A protein surface built mostly from loops, with acidic side chains set among aromatic and aliphatic ones, poses a chemical problem: a binder must cover the greasy groups without stranding charges away from water. The target here, a cyanovirin-N domain-containing protein from Claviceps, offers such a site.

Target sequence: MRAFSLLAFLLPFVAAKEHKQCACQTWTNDQEGWVHNGNLTRIVCGLNFYDQAKWDDGSQRCIAFPHRRIDGDLWNGDCIQHGVVNGYHTFTDGYLDETTPLEKVNQAVGDCFHT

Starting minibinder, 63 residues: MTREEKERLRDALYERVKAEGVVALSPEEAEAMEDDEVRRWFRFRKYIVYRRDGQLYLRRIDQ

Structure prediction before any mutation:
Amino acid sequence: MRAFSLLAFLLPFVAAKEHKQCACQTWTNDQEGWVHNGNLTRIVCGLNFYDQAKWDDGSQRCIAFPHRRIDGDLWNGDCIQHGVVNGYHTFTDGYLDETTPLEKVNQAVGDCFHT
Amino acid sequence: MTREEKERLRDALYERVKAEGVVALSPEEAEAMEDDEVRRWFRFRKYIVYRRDGQLYLRRIDQ
């Protein structure tokens, strides 16, 4: 008797650009190279992806809610928009603080897991 | 603060911020906002809590 009763796990079909976790990487003339930017990641996550993802302080990434995904192209564009074009304020005691200096970076890119 | 008290403050605060655009949070309202469910309730409706000069405020996210 063969044990052929494998339960077929229906893997969700994920579009090539959909991701579970995303972060922004940035480059500035002062830093010499690309670095993970937790503050910018948190800004993008909270302002643009608030209904599909949550900021995770431990990993410093934006993590999609269960059964949700983050569009990598939209994420990348928002890293650039907030980091390079608009600038962004940072956080004080758990909240966005508009009295912090406006930060800007020279370049930004999205960095998503499982691309 | 009880769940019922938080929800009453949440509802009153929502009506106030819709009318005024930007509202300063009282200490009691700020305490209610520490509750992740209350904070997310506003975020889903496109409101954000933010800090300016040590004071917490609530406004629409797109302003």

Every structure and every effect on binding described here comes from a prediction model's assessment of the interface, not from measurement. Residues belong to the binder unless marked as the target's.

## Design 1

How does L13A/M33F/R51F/I61R compare with the start, the first incumbent?

Predicted affinity falls. The substitutions span two helices, a strand and a loop, but neither binder can be placed reliably on the target, so contacts offer no explanation.

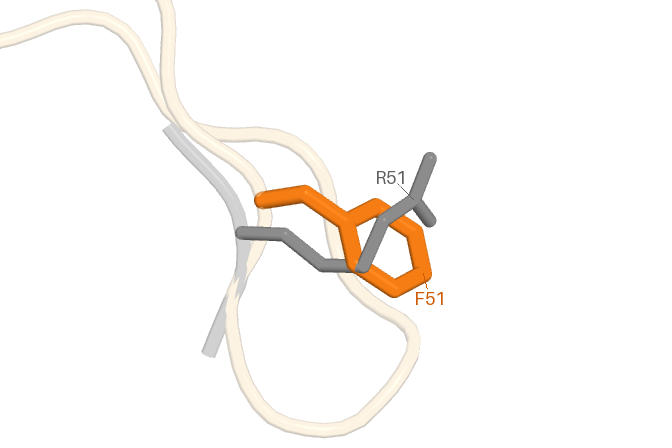
R51F, with the old binder laid onto the new pose, the old side chain gray and the new one orange; target residues, blue in these close-ups, are too distant to appear. Dashes in these pictures mark polar contacts in a single prediction; the description keeps to bonds found in a majority of the models.

## Design 2

What follows from R39W/R43N/K46L/L56Y?

This is expected to be a weaker binder. Helix 3 and the next loop shed three positive charges while strand 3 gains a ring. The binding mode stays uncertain, and no single substitution can be blamed.

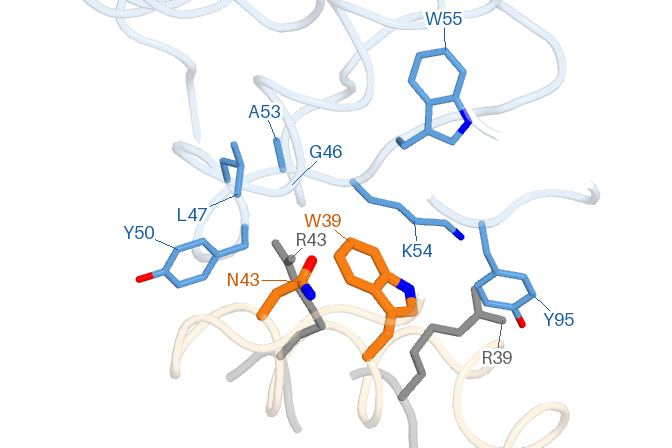
R39W and R43N near target residues including Y50, K54 and Y95.

## Design 3

Does K46G/Y47A/R51K/I61R shift the prediction?

Predicted affinity is about unchanged, and the start remains the incumbent. A defined complex does appear: K51 on strand 2 forms a salt bridge with target D93 and backbone hydrogen bonds with target L96 and E98, while R61 rests against target L47 and Y50. G46 and A47 make no lasting contact.

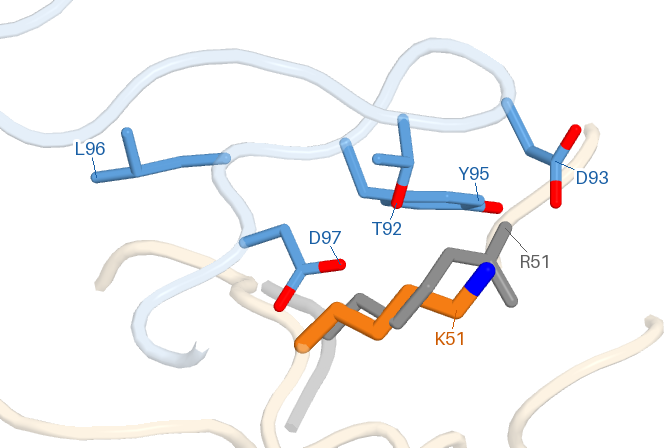
R51K with target T92, D93, Y95, L96 and D97.

## Design 4

What is the effect of E34F/V49M/R51L/D53Y?

The set is computed to be unfavorable. Three charged side chains become hydrophobic or aromatic, but without a dependable complex the cause is unclear.

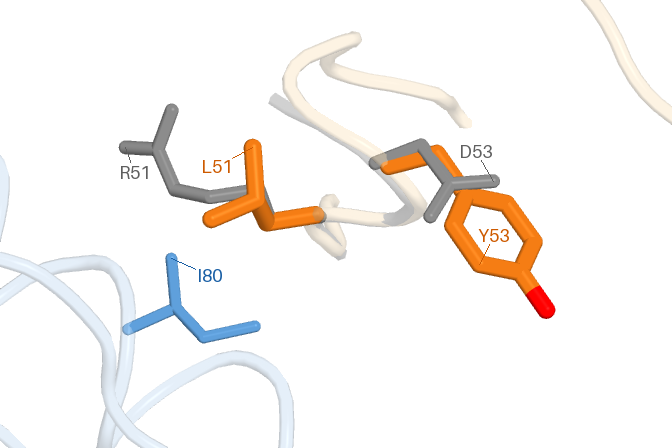
R51L and D53Y near target I80, with the old binder laid onto the new pose.

## Design 5

What happens when D53N turns a loop acid into an amide?

Predicted affinity holds roughly level, and the substitution is not kept. N53 settles against target T99, so a defined contact need not bring an advantage.

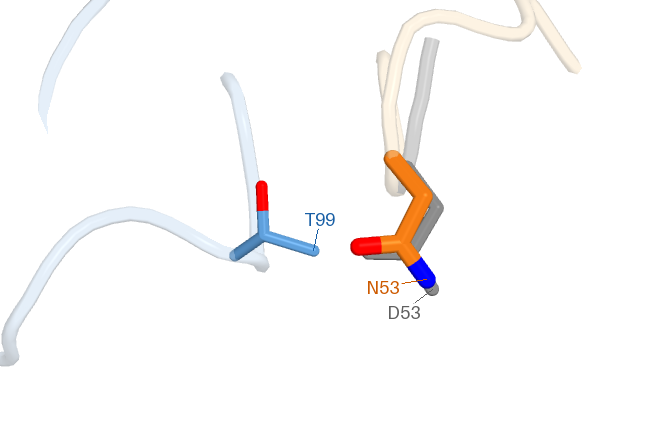
D53N beside target T99.

## Design 6

How does K46G fare alone?

Predicted affinity rises, and this design becomes the incumbent. The binder now docks in a defined way, although G46 only grazes target Y50. Glycine may let the loop between helix 3 and strand 2 turn in a way that positions its neighbors better.

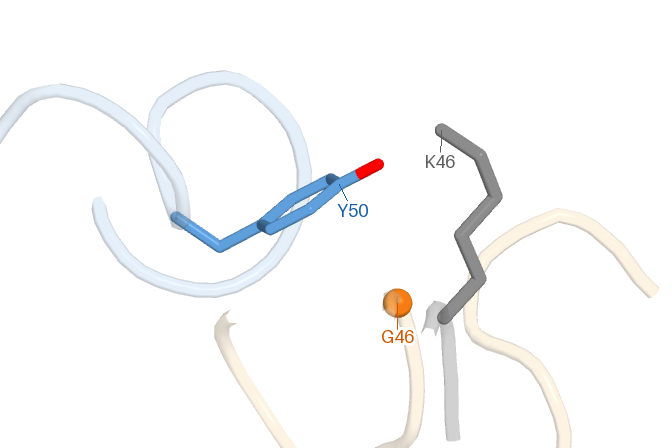
K46G beside target Y50.

## Design 7

With G46 in place, what does I61R do?

It is computed to be unfavorable. I61, near the chain's end, lies against target L47 and Y50, and with arginine the placement becomes uncertain. Arginine reaches the same pair in design 3, so it can fit, but isoleucine probably suits this nonpolar patch better.

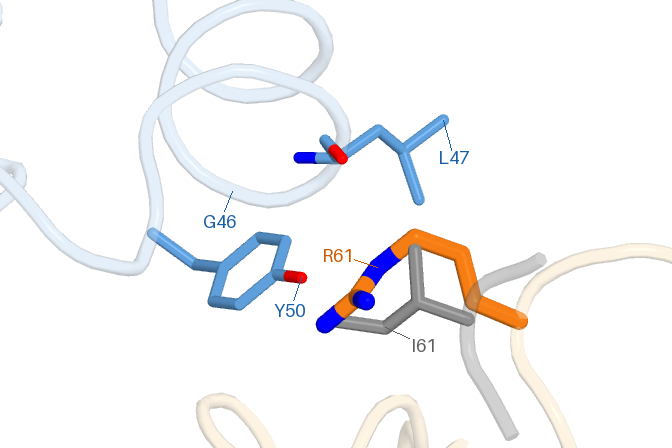
I61R with target G46, L47 and Y50.

## Design 8

How much does E34M in helix 2 matter?

Predicted affinity falls sharply. E34 only brushes target Y95, yet the variant has no reliable binding mode. So slight a contact does not explain the loss.

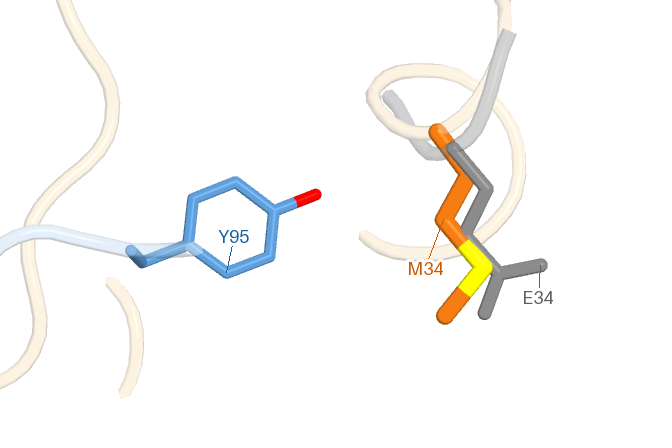
E34M near target Y95, with the variant laid onto the incumbent's pose.

## Design 9

Where does R43V/Y50K/D53A/I61K leave the binder?

It is expected to be a much weaker binder. In the incumbent, R43 hydrogen-bonds to the backbone of target C45 and A53, binder Y50 covers target L96 and E98, and I61 meets target L47 and Y50. The variant no longer docks convincingly. Two lysines at packing positions may be costly, though their effects are not isolated.

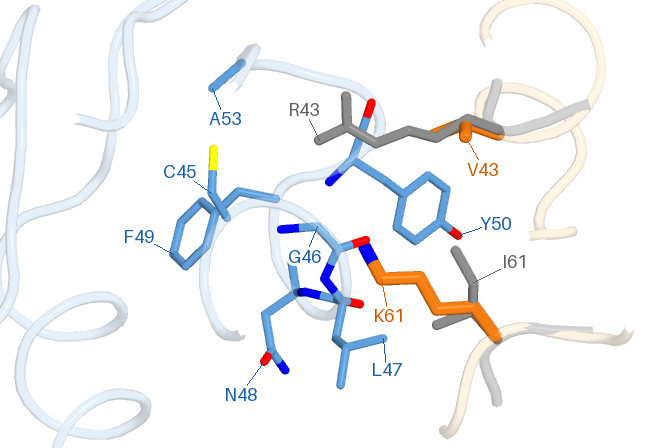
R43V and I61K near target C45, L47, Y50 and A53, with the variant laid onto the incumbent's pose.

## Design 10

What does R51F do by itself?

It is computed to be strongly unfavorable. R51 lies along target T92, Y95 and D97, hydrogen-bonds to the backbone of target T92, and pairs its own backbone with target L96 and E98. With phenylalanine the complex is unresolved, perhaps because a rigid ring lacks arginine's reach and polar tip.

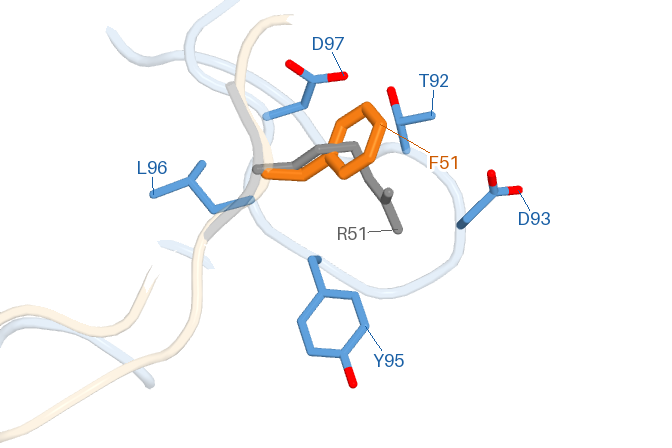
R51F near target T92, D93 and Y95, with the variant laid onto the incumbent's pose.

## Design 11

How does strand 2 respond to Y50V?

Predicted affinity rises sharply, making K46G/Y50V the incumbent. V50 touches target L96 and E98 as tyrosine did. Elsewhere, F44 gains target Y50 and R51 bonds to the backbone of target D93, while R43 loses its backbone partners and R39 draws back from target Y95. Small and β-branched, valine favors strands and plausibly lets this one seat better.

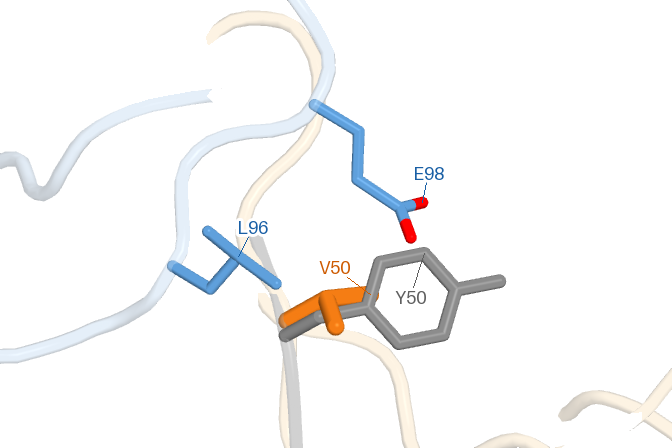
Y50V against target L96 and E98.

## Design 12

What comes of R52K, which preserves the charge?

The design is expected to be a weaker binder. R52 on strand 2 forms a salt bridge with target E98, whereas lysine only skims target D97, E98 and T99. New contacts from R43 and D53 do not compensate, suggesting that arginine's length and forked tip matter.

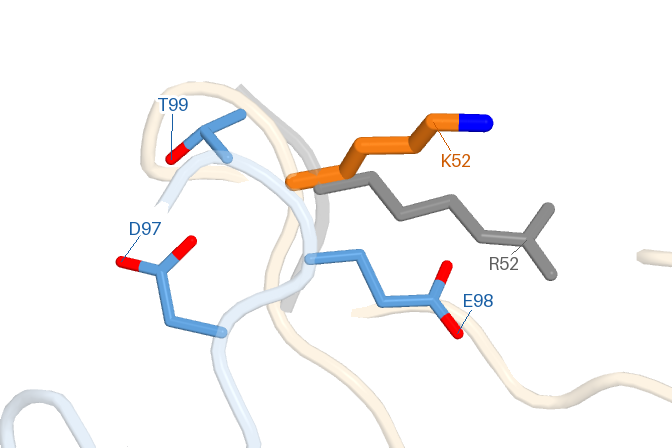
R52K with target D97, E98 and T99.

## Design 13

How does R43D/F44L/D53T/R59M perform?

Predicted affinity falls steeply. In the incumbent, R43 and F44 press on target Y50, and R59 pairs with target E98. The variant has no settled placement. Losing positive charge near an acidic surface is a plausible cause, but the substitutions cannot be separated.

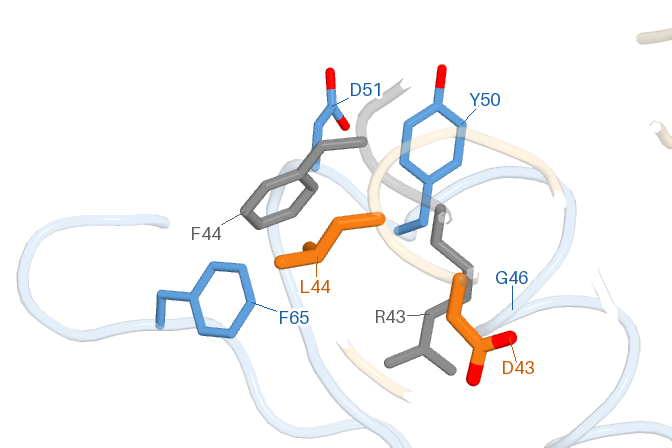
F44L and R43D with target G46, Y50, D51 and F65.

## Design 14

What does R51Y bring, with its hydroxyl-bearing ring?

It is computed to be highly unfavorable. Arginine's hydrogen bonds to the backbone of target T92 and D93 vanish along with any reliable docking. As with phenylalanine, a ring seems a poor replacement for a long, flexible, basic side chain.

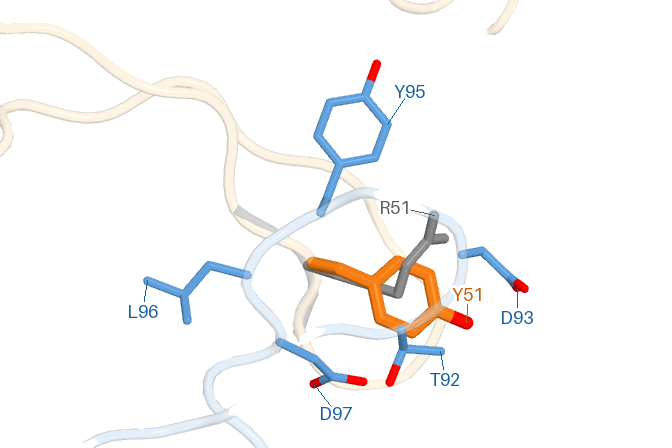
R51Y near target T92, D93 and D97, with the variant laid onto the incumbent's pose.

## Design 15

What happens with V49E on strand 2?

A far weaker binder is expected. V49 sits against target Y95, and with glutamate the complex is poorly defined. Burying an acid against that ring, in an already acidic target loop, is probably expensive.

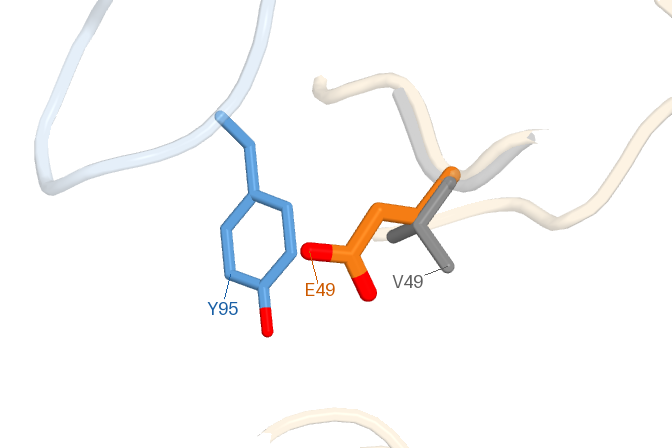
V49E near target Y95, with the variant laid onto the incumbent's pose.

## Design 16

How does L56Y on strand 3 fare alone?

Predicted affinity falls a long way. Both side chains contact target Y95, but with tyrosine F44 leaves target Y50, I48 leaves target L47, and R51 loses its bond to target T92. Although R39, D53 and I61 gain contacts, the larger ring appears to push the interface into a poorer fit.

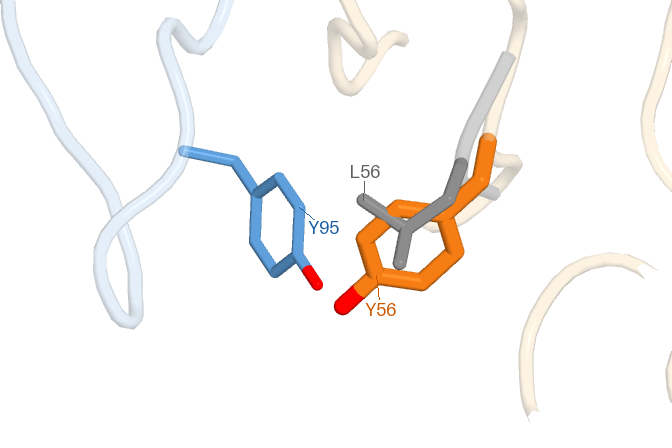
L56Y against target Y95.

## Design 17

What is the result of R52M?

It is computed to be unfavorable. Methionine gives up the salt bridge to target E98 and makes only glancing contact. Together with lysine's result, this points to a preference for arginine.

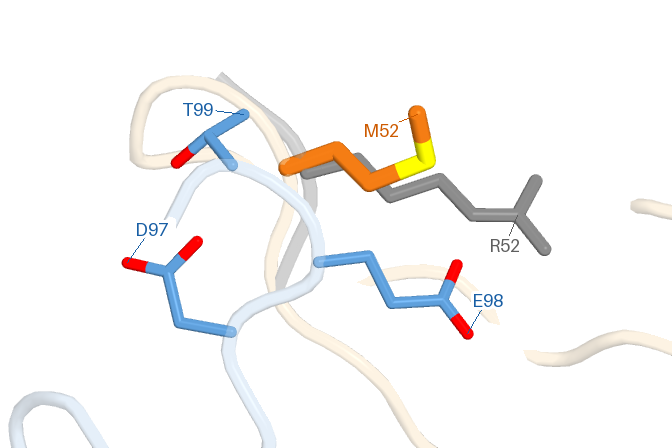
R52M with target D97, E98 and T99.

## Design 18

How does the hydrophobic set R43M/F44W/V49M/L56V compare?

It is expected to be a much weaker binder. All four positions still touch the target: M43 at target L47 and Y50, W44 at target Y50 and D51, and M49 and V56 at target Y95. A30 and E34 gain hydrogen bonds to target Y95, while I48 loses target L47 and R51 its bond to target D93. These mixed changes do not clearly explain so large a drop.

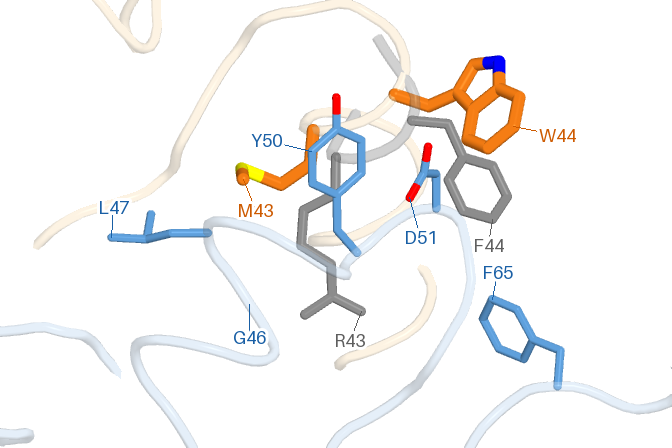
R43M and F44W with target L47, Y50, D51 and F65.

## Design 19

What does R8A/R39A/R40G/F44M do?

Predicted affinity rises, and all four substitutions enter the incumbent. The three arginines had little or no target contact, and their replacements have none that lasts. On helix 3, M44 meets target D51 and F65, where F44 met target Y50. D53 gains a backbone hydrogen bond with target T99, and I61 replaces I48 at target L47. However, R51 loses its bond to target D93, and R43 nears the like charge of target K54. The gain belongs to the set as a whole.

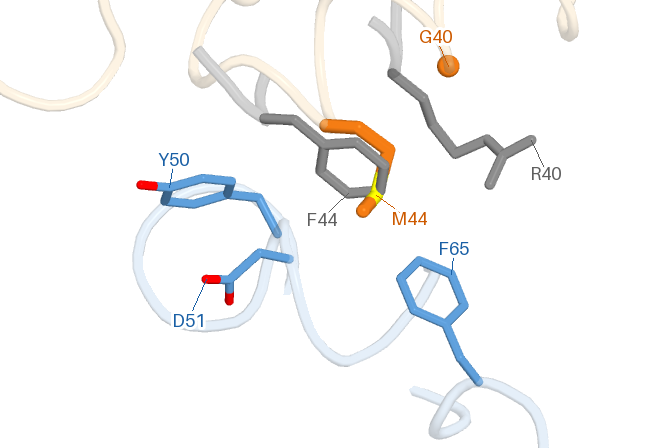
F44M and R40G with target Y50, D51 and F65.

## What this target asks of a binder

The best design overall is design 19, R8A/R39A/R40G/F44M/K46G/Y50V relative to the start. It is expected to be a far stronger binder than the start, and its interface is predicted with confidence.

Its sequence: MTREEKEALRDALYERVKAEGVVALSPEEAEAMEDDEVAGWFRMRGYIVVRRDGQLYLRRIDQ

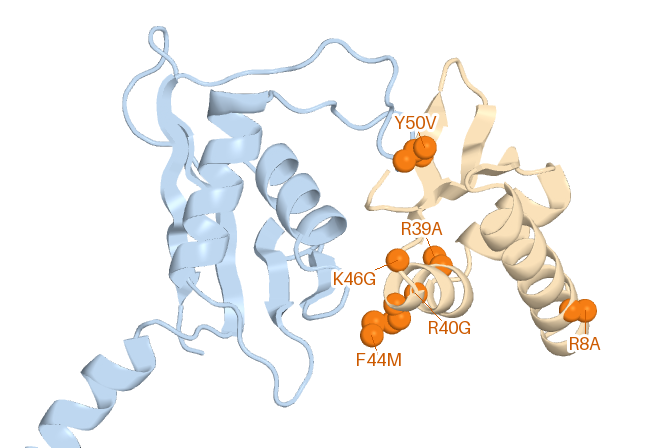
The final complex, with the target pale blue, the binder pale orange and side chains that differ from the start as orange spheres.

The predictions favor an interface centered on strand 2, its backbone paired with target L96 and E98. Position 51 suits arginine, which lies along the target loop and bonds to its backbone, while position 50 does much better with compact valine than with tyrosine. R52 and R59 supply salt bridges to target E98, and the aliphatic V49 and L56 cover target Y95.

Around this core, the predictions favor glycine at 46, glutamate retained at 34, and nonpolar I61 against target L47 and Y50. R43 on target Y50, M44 on target D51 and F65, and a salt bridge from D36 to target K54 complete the modelled interface, though none is tested alone.

They disfavor aromatic rings at 51, tyrosine at 56, an acid at 49, positive charge at 61, and replacements at 52 that forfeit its salt bridge.